# Fitting a helical minibinder to a STAS domain

Exposed nonpolar side chains offer a binder surface to bury, but polar neighbors need partners if they lose their water. Both kinds meet at this site on a putative NTP binding protein from Methylophaga, which contains a STAS domain. All structures and outcomes here are computed, and none is an assay result.

Target: MTVSLDDATQRLIVSDVLTFETVAQNLAQSEPLIAELTTINVDLENVEHSDSAGLALLIQWLRMAKQQDKAIYFSNLPTQMQAMAKASGLETLLPQESL

Starting binder: FDEELRREFEVLHGLAAGKLEAMAEKKGISEEALQEVKRNFEREARAHLEEILEEYDDLDEALKALARAMNRVHQKFIAVVAAIPN

Folding the sequences together gives this model.
């Protein structure tokens, strides 16, 4: 359960689970990594499971990026998280990697 | 022990409240209604924190209990926000 920076792609790799048990640690681990980036690309391909805390974490990352005047994008949002975002009316709030 | 659990609570509470705020903003719910929901969410969540501080003496178990309580209370208030007419 970690957030790490992939030097080759400069993407934040999020893995394991995003739940109320893990999001505080994920937030703490991400803060120094985000500080080093100008553009924040969050890769969620390896996220296996999330509850509502996971979406809350993504929203917090969005707010941090805005506070620091940085661009942020989310890639490979899992189907479970997409469904949760839609149910919460927040689907369009998350900038997702297009193309 | 107490300090670490309280620190975890503040992080989890802030994250959870932020999602409630985002939902309220998207629905166009009044600032007054949002602040009432946030006060009630914090009060109920903090009551669980205080119970956990009294009930547990093992940090790992207390953190798991806090996560379960936060999830339950957060789901309740997500439903409250969803039910507010815009």

The 86-residue binder uses helices 1 and 3 to surround target Phe20, which lies in a loop. Helix 1 also runs along a helical surface bearing target Val23, Ala56 and Leu90. Each step changes the incumbent, the best binder so far, and is compared with it.

## Step 1: A16M, M70Q

Binder Ala16 and Met70 both rest against target Phe20. Changing them is predicted to be strongly deleterious. No reliable pose emerges, so any explanation is tentative: methionine may crowd the ring, while glutamine puts a polar amide beside it.

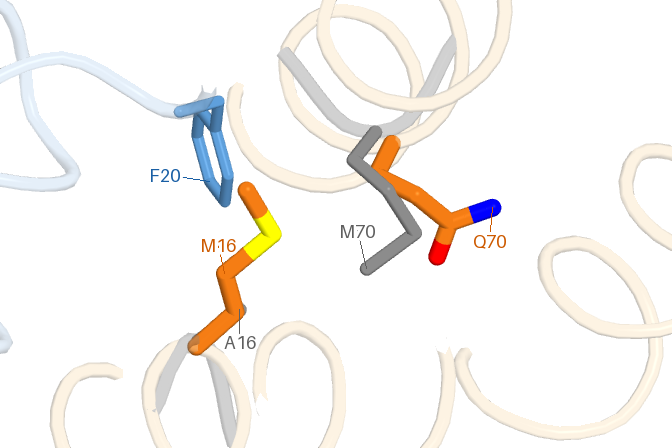
A16M and M70Q are overlaid on the earlier pose near target Phe20, with old side chains gray, new ones orange and target residues blue. Here and below, any dashes link polar atoms that lie close in one sampled model; the discussion ignores those that don't recur across predictions.

## Step 2: V11T, K19L, A82K

Binder Val11 touches target Ala24, and Ala82 has no steady partner. Binder Lys19 lies across target Leu55, Ala56, Ile59 and Leu90 and hydrogen-bonds to Ser88. Predicted affinity is much higher, and this variant becomes the incumbent.

Thr11 still meets target Ala24, Leu19 covers Leu55 and Ala56, and Lys82 hydrogen-bonds to the Ala87 backbone. Binder Lys26 gains target Leu90. Removing a charge from nonpolar surroundings plausibly helps, as may the new hydrogen bond, but neither is tested alone.

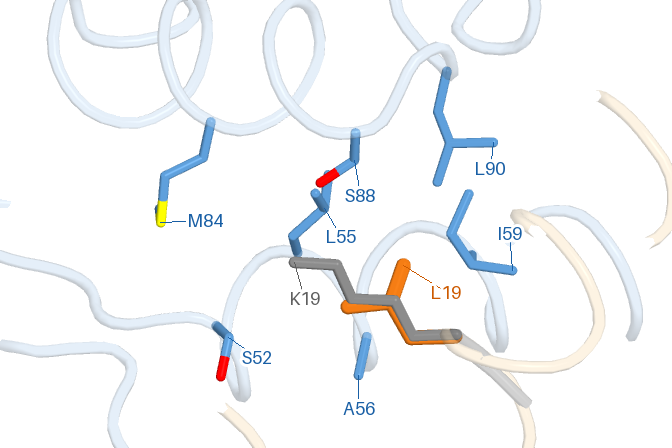
K19L is shown near target Leu55, Ala56, Ile59, Ser88 and Leu90.

## Step 3: E8W, K38I, F77Y

Binder Glu8 grazes target Phe20 and Ala24, while Lys38 and Phe77 make no lasting target contact. The calculation disfavors the combination. Trp8 settles on target Ala24, but binder Lys26 loses target Leu90. The other changes remain outside the interface and might act through the fold.

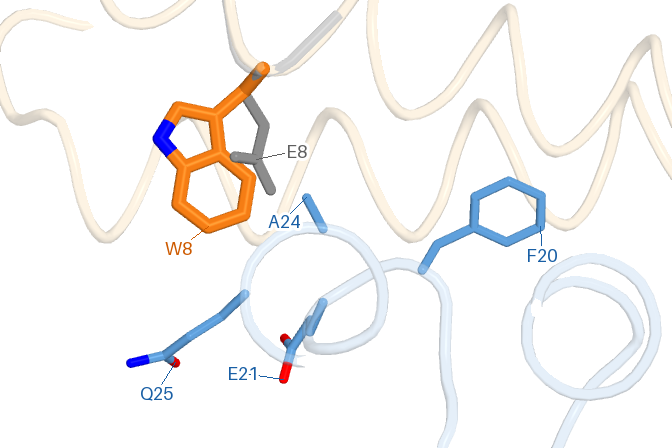
E8W is shown near target Phe20 and Ala24.

## Step 4: E8W, I52V, V73L

The change at the lightly engaged binder Glu8 now accompanies changes to Ile52 and Val73, both off the interface. The result is computed to be unfavorable. Trp8 reaches target Glu21 and Ala24, so the contacts offer no explanation for the decline.

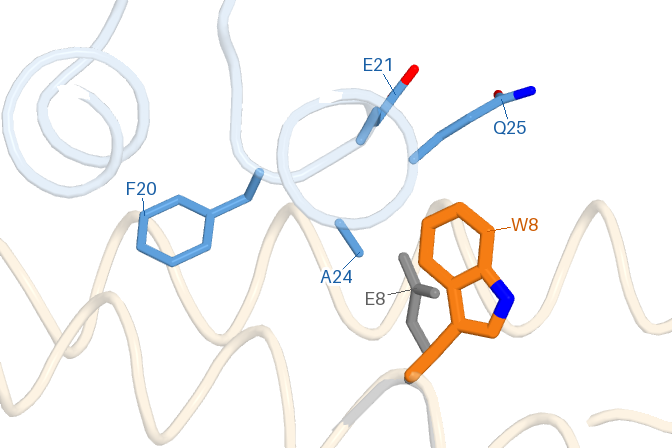
E8W is shown beside target Glu21 and Ala24.

## Step 5: E8W, A45G

Binder Glu8, at the interface rim, changes along with Ala45, which has no steady target partner. Predicted affinity is lower. Trp8 meets target Ala24, while binder Leu15 loses target Gln60. Glycine's flexibility may destabilize helix 2.

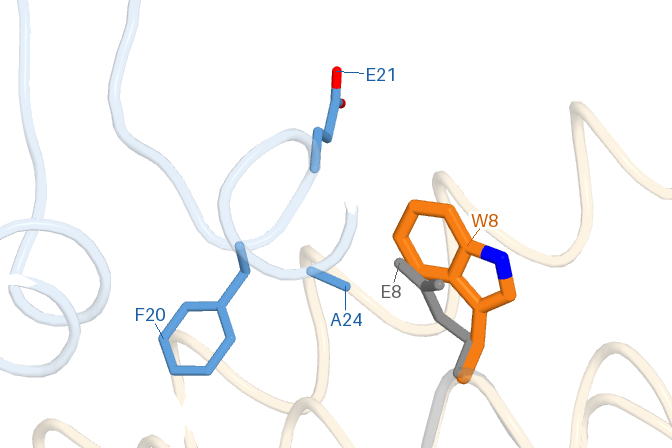
E8W is shown with target Phe20, Glu21 and Ala24.

## Step 6: L15A, K64R, K82L

In the incumbent, binder Leu15 contacts target Val23, Leu27, Leu57 and Gln60, Lys64 brushes Glu21, and Lys82 bonds to the Ala87 backbone. These changes are predicted to be deleterious. Ala15 only skims target Ala56, Arg64 stays marginal, and Leu82 cannot form the side-chain hydrogen bond. Either lost interaction could explain the cost.

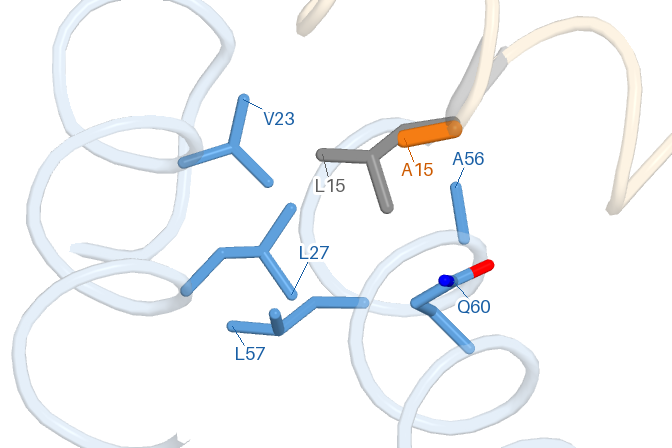
L15A is shown among target Val23, Leu27, Ala56, Leu57 and Gln60.

## Step 7: L12F, M70V, I78L

Binder Leu12 and Met70 flank target Phe20, and Ile78 grazes Ser52. The calculation strongly disfavors this variant. Phe12 and Val70 still touch the ring, but binder His74 loses its packing against target Ser52, and Lys26 loses Leu90. Reshaping the pocket around the ring may shift the whole binder.

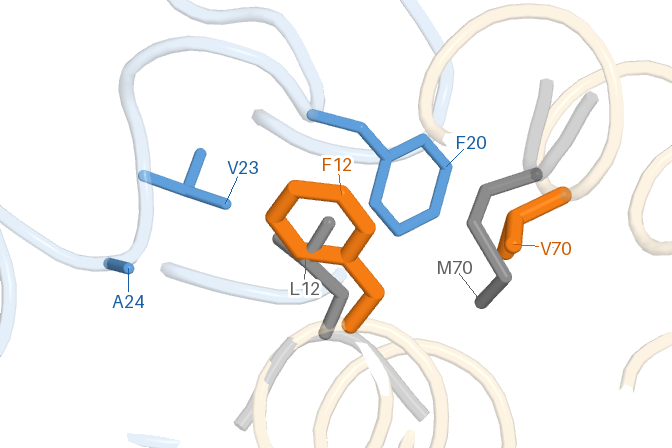
L12F and M70V are shown around target Phe20.

## Step 8: E8W, K26A

Binder Glu8 makes only glancing contact, whereas Lys26 lies against target Leu90 and hydrogen-bonds to Thr92. Predicted affinity falls. Trp8 meets target Ala24, but Ala26 scarcely reaches Gly89 and Leu90. Lysine's hydrocarbon stem and polar tip probably both suit this edge.

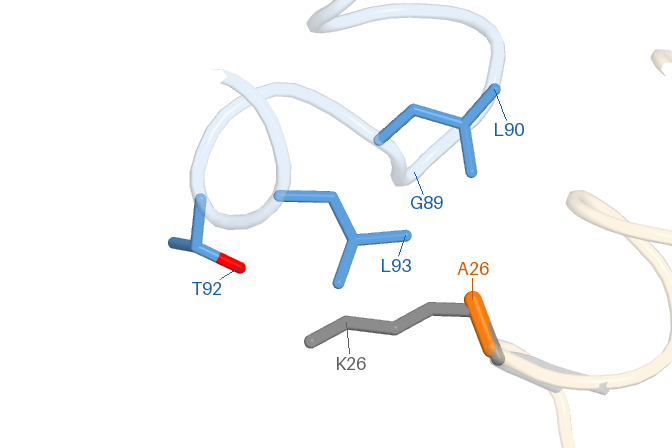
K26A is shown near target Leu90 and Thr92.

## Step 9: L12I, L15M, I78T

Binder Leu12 touches target Phe20, Leu15 occupies the Val23 patch, and Ile78 brushes Ser52. The outcome is computed to be unfavorable. Ile12 and Met15 keep the same partners, but Thr78 disengages. Target Ser52 loses its packing with binder His74 and its hydrogen bond with Gln75, suggesting that helix 3 sits less well.

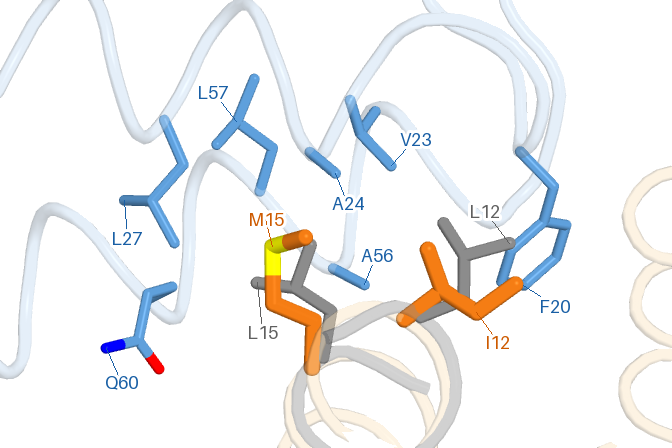
L15M and L12I are shown near target Phe20, Val23 and Leu27.

## Step 10: L19I, A67N

Binder Leu19 covers target Leu55 and Ala56, while Ala67 abuts Phe20 and Glu21. Predicted affinity is much lower, even though Ile19 adds target Ile59 and Leu90, and Asn67 keeps both partners. Isoleucine's branching may fit the helix poorly, or asparagine may be too large and polar beside the ring.

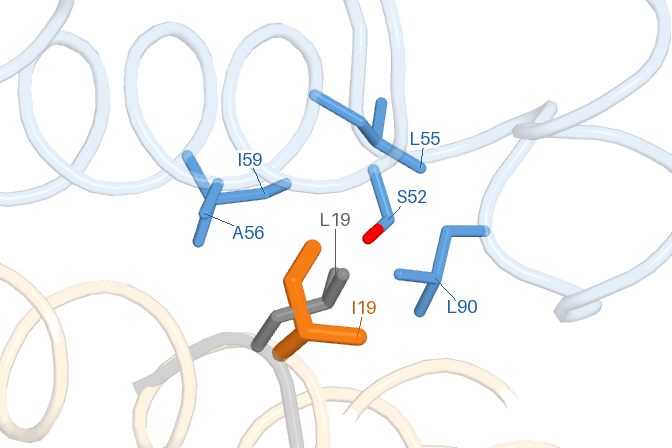
L19I is shown with target Leu55, Ala56, Ile59 and Leu90.

## Step 11: E8R, L12I, Q75L

Binder Glu8 skims target Phe20 and Ala24, Leu12 contacts Phe20, and Gln75 hydrogen-bonds to Ser52. The set is predicted to be neutral, and the incumbent stays. Arg8 rests on target Ala24, Ile12 retains Phe20, and Leu75 gives up the hydrogen bond. These positions seem to allow some latitude, unless gains and losses cancel.

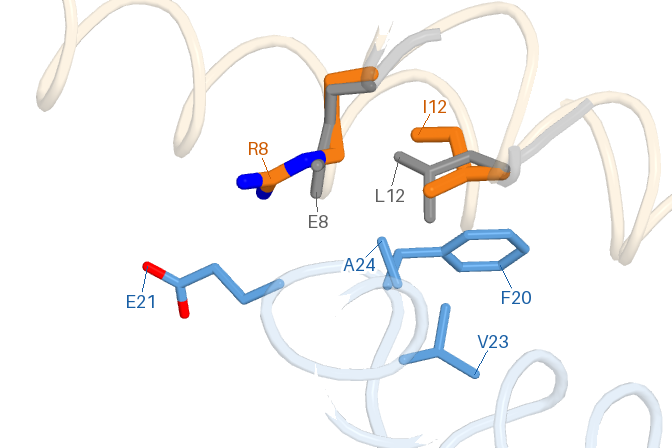
L12I and E8R are shown near target Phe20 and Ala24.

## Step 12: L15E, A16V, E25Q

Binder Leu15 fills the Val23 patch of the target, Ala16 adjoins Phe20, and Glu25 grazes Arg63. The changes are computed to be highly unfavorable. Glu15 keeps only target Val23 and Leu27, while Val16 and Gln25 keep their partners. A carboxylate is probably costly to bury here, and valine may crowd the ring.

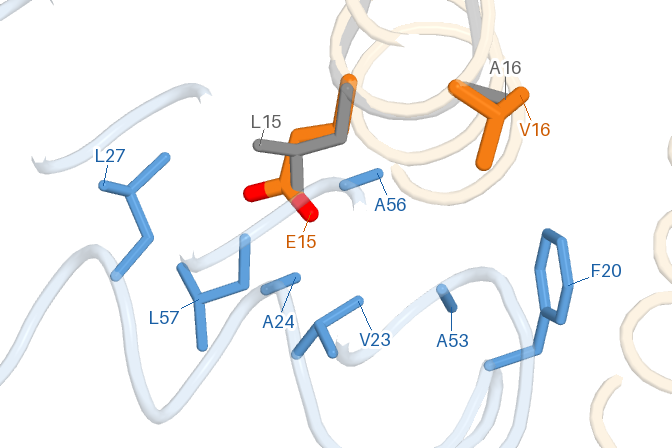
L15E and A16V are shown near target Phe20, Val23 and Leu27.

## Step 13: G18D, H74Q

The backbone of binder Gly18 hydrogen-bonds to target Arg63, while His74 contacts Phe20 and both touches and hydrogen-bonds to Ser52. The calculation disfavors the pair. Asp18 forms a salt bridge with target Arg63, but Gln74 retains only Phe20. The new ion pair may not repay the lost hydrogen bonds.

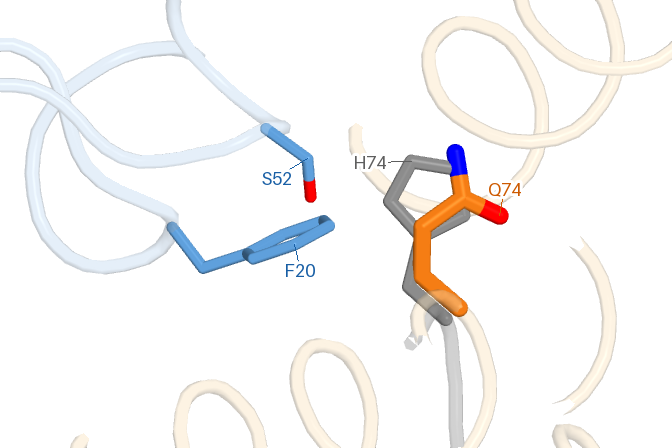
H74Q is shown beside target Phe20 and Ser52.

## Step 14: L19M, K64A, A67L

Binder Leu19 sits on target Leu55 and Ala56, Lys64 brushes Glu21, and Ala67 meets Phe20 and Glu21. Predicted affinity is lower. Met19 reaches target Leu90, which binder Ala22 and Lys26 both lose, and Ala64 disengages. Leu67 keeps its partners but, like asparagine, may be too bulky.

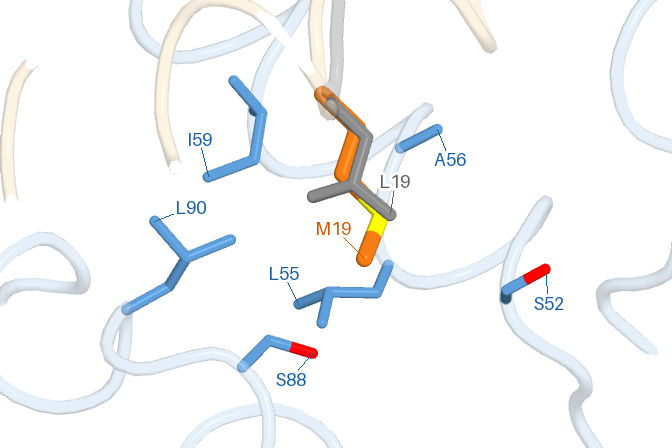
L19M is shown near target Leu55, Ala56 and Leu90.

## Step 15: L15E, G18R

Binder Leu15 covers the target's Val23 patch, and Gly18 bonds to Arg63 through its backbone. This pairing is predicted to be deleterious. Glu15 holds only target Leu27 and Gln60, while Arg18 lies against Arg63. Charge burial and repulsion are both plausible costs.

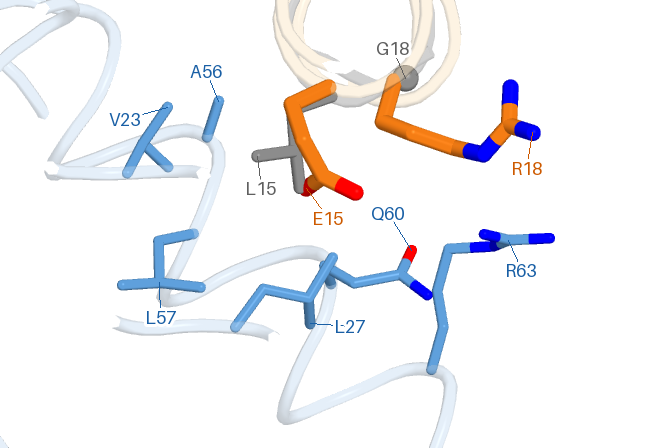
L15E and G18R are shown near target Leu27, Gln60 and Arg63.

## Step 16: L12Y, L15E, M70I

Binder Leu12 and Met70 border target Phe20, with Leu15 on the neighboring patch. The calculation strongly disfavors the variant and finds no dependable pose. Altering the ring's pocket while adding a charge nearby may disrupt too much nonpolar packing.

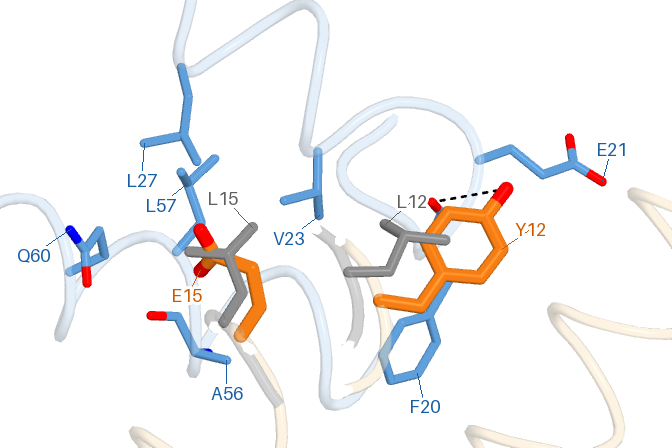
L15E and L12Y are shown near target Phe20, Val23 and Leu27.

## Step 17: F1M, E8W

Binder Phe1 has no steady target contact, and Glu8 only grazes target Phe20 and Ala24. The pair is predicted to be beneficial and becomes the incumbent. Trp8 lies on target Ala24, while Met1 stays off the interface. The indole may bury extra surface, but it also appears in disfavored variants, so the contacts cannot assign the credit.

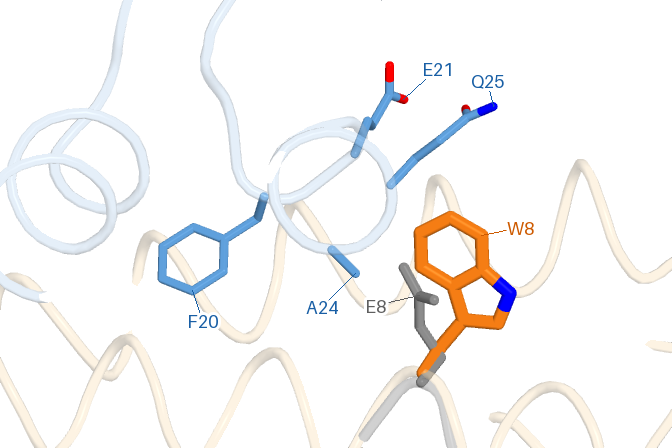
E8W is shown with target Phe20, Glu21, Ala24 and Gln25.

## What the target asks of a binder

The best design carries F1M, E8W, V11T, K19L and A82K. The calculation strongly favors it over the start and models its interface confidently.

Final binder: MDEELRRWFETLHGLAAGLLEAMAEKKGISEEALQEVKRNFEREARAHLEEILEEYDDLDEALKALARAMNRVHQKFIAVVKAIPN

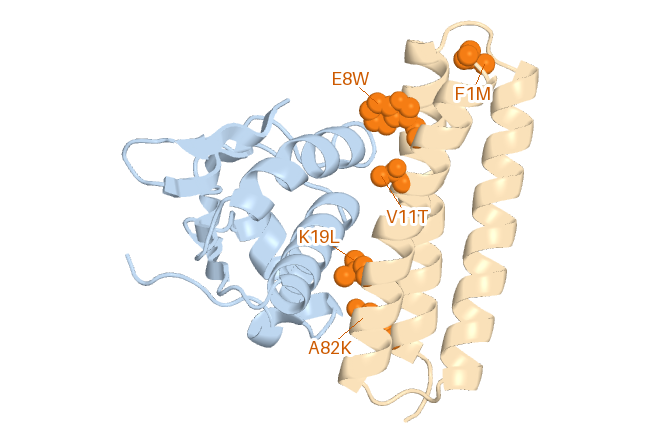
The final complex shows the target in pale blue, the binder in pale orange and side chains that differ from the start as orange spheres.

The predictions favor enclosing target Phe20 with binder Leu12, Ala16, Ala67, Met70, Asn71 and His74, keeping positions 16 and 67 small. They favor leucine at binder position 15 for target Val23 and Leu27, and at 19 for Leu55 and Ala56. Binder Ala22, Met23 and Lys26 cover target Leu90, and Trp8 and Thr11 cover Ala24.

At the edges, the favored design pairs binder Gly18 with target Arg63, Lys26 with Thr92, His74 with Ser52, and Lys82 with the Ala87 backbone.

The predictions argue against charge or truncation at binder position 15, aromatics at 12, replacing Met70, and a positive charge facing target Arg63. Because changes come in groups, each preference is an inference, and extra contacts alone do not ensure higher predicted affinity.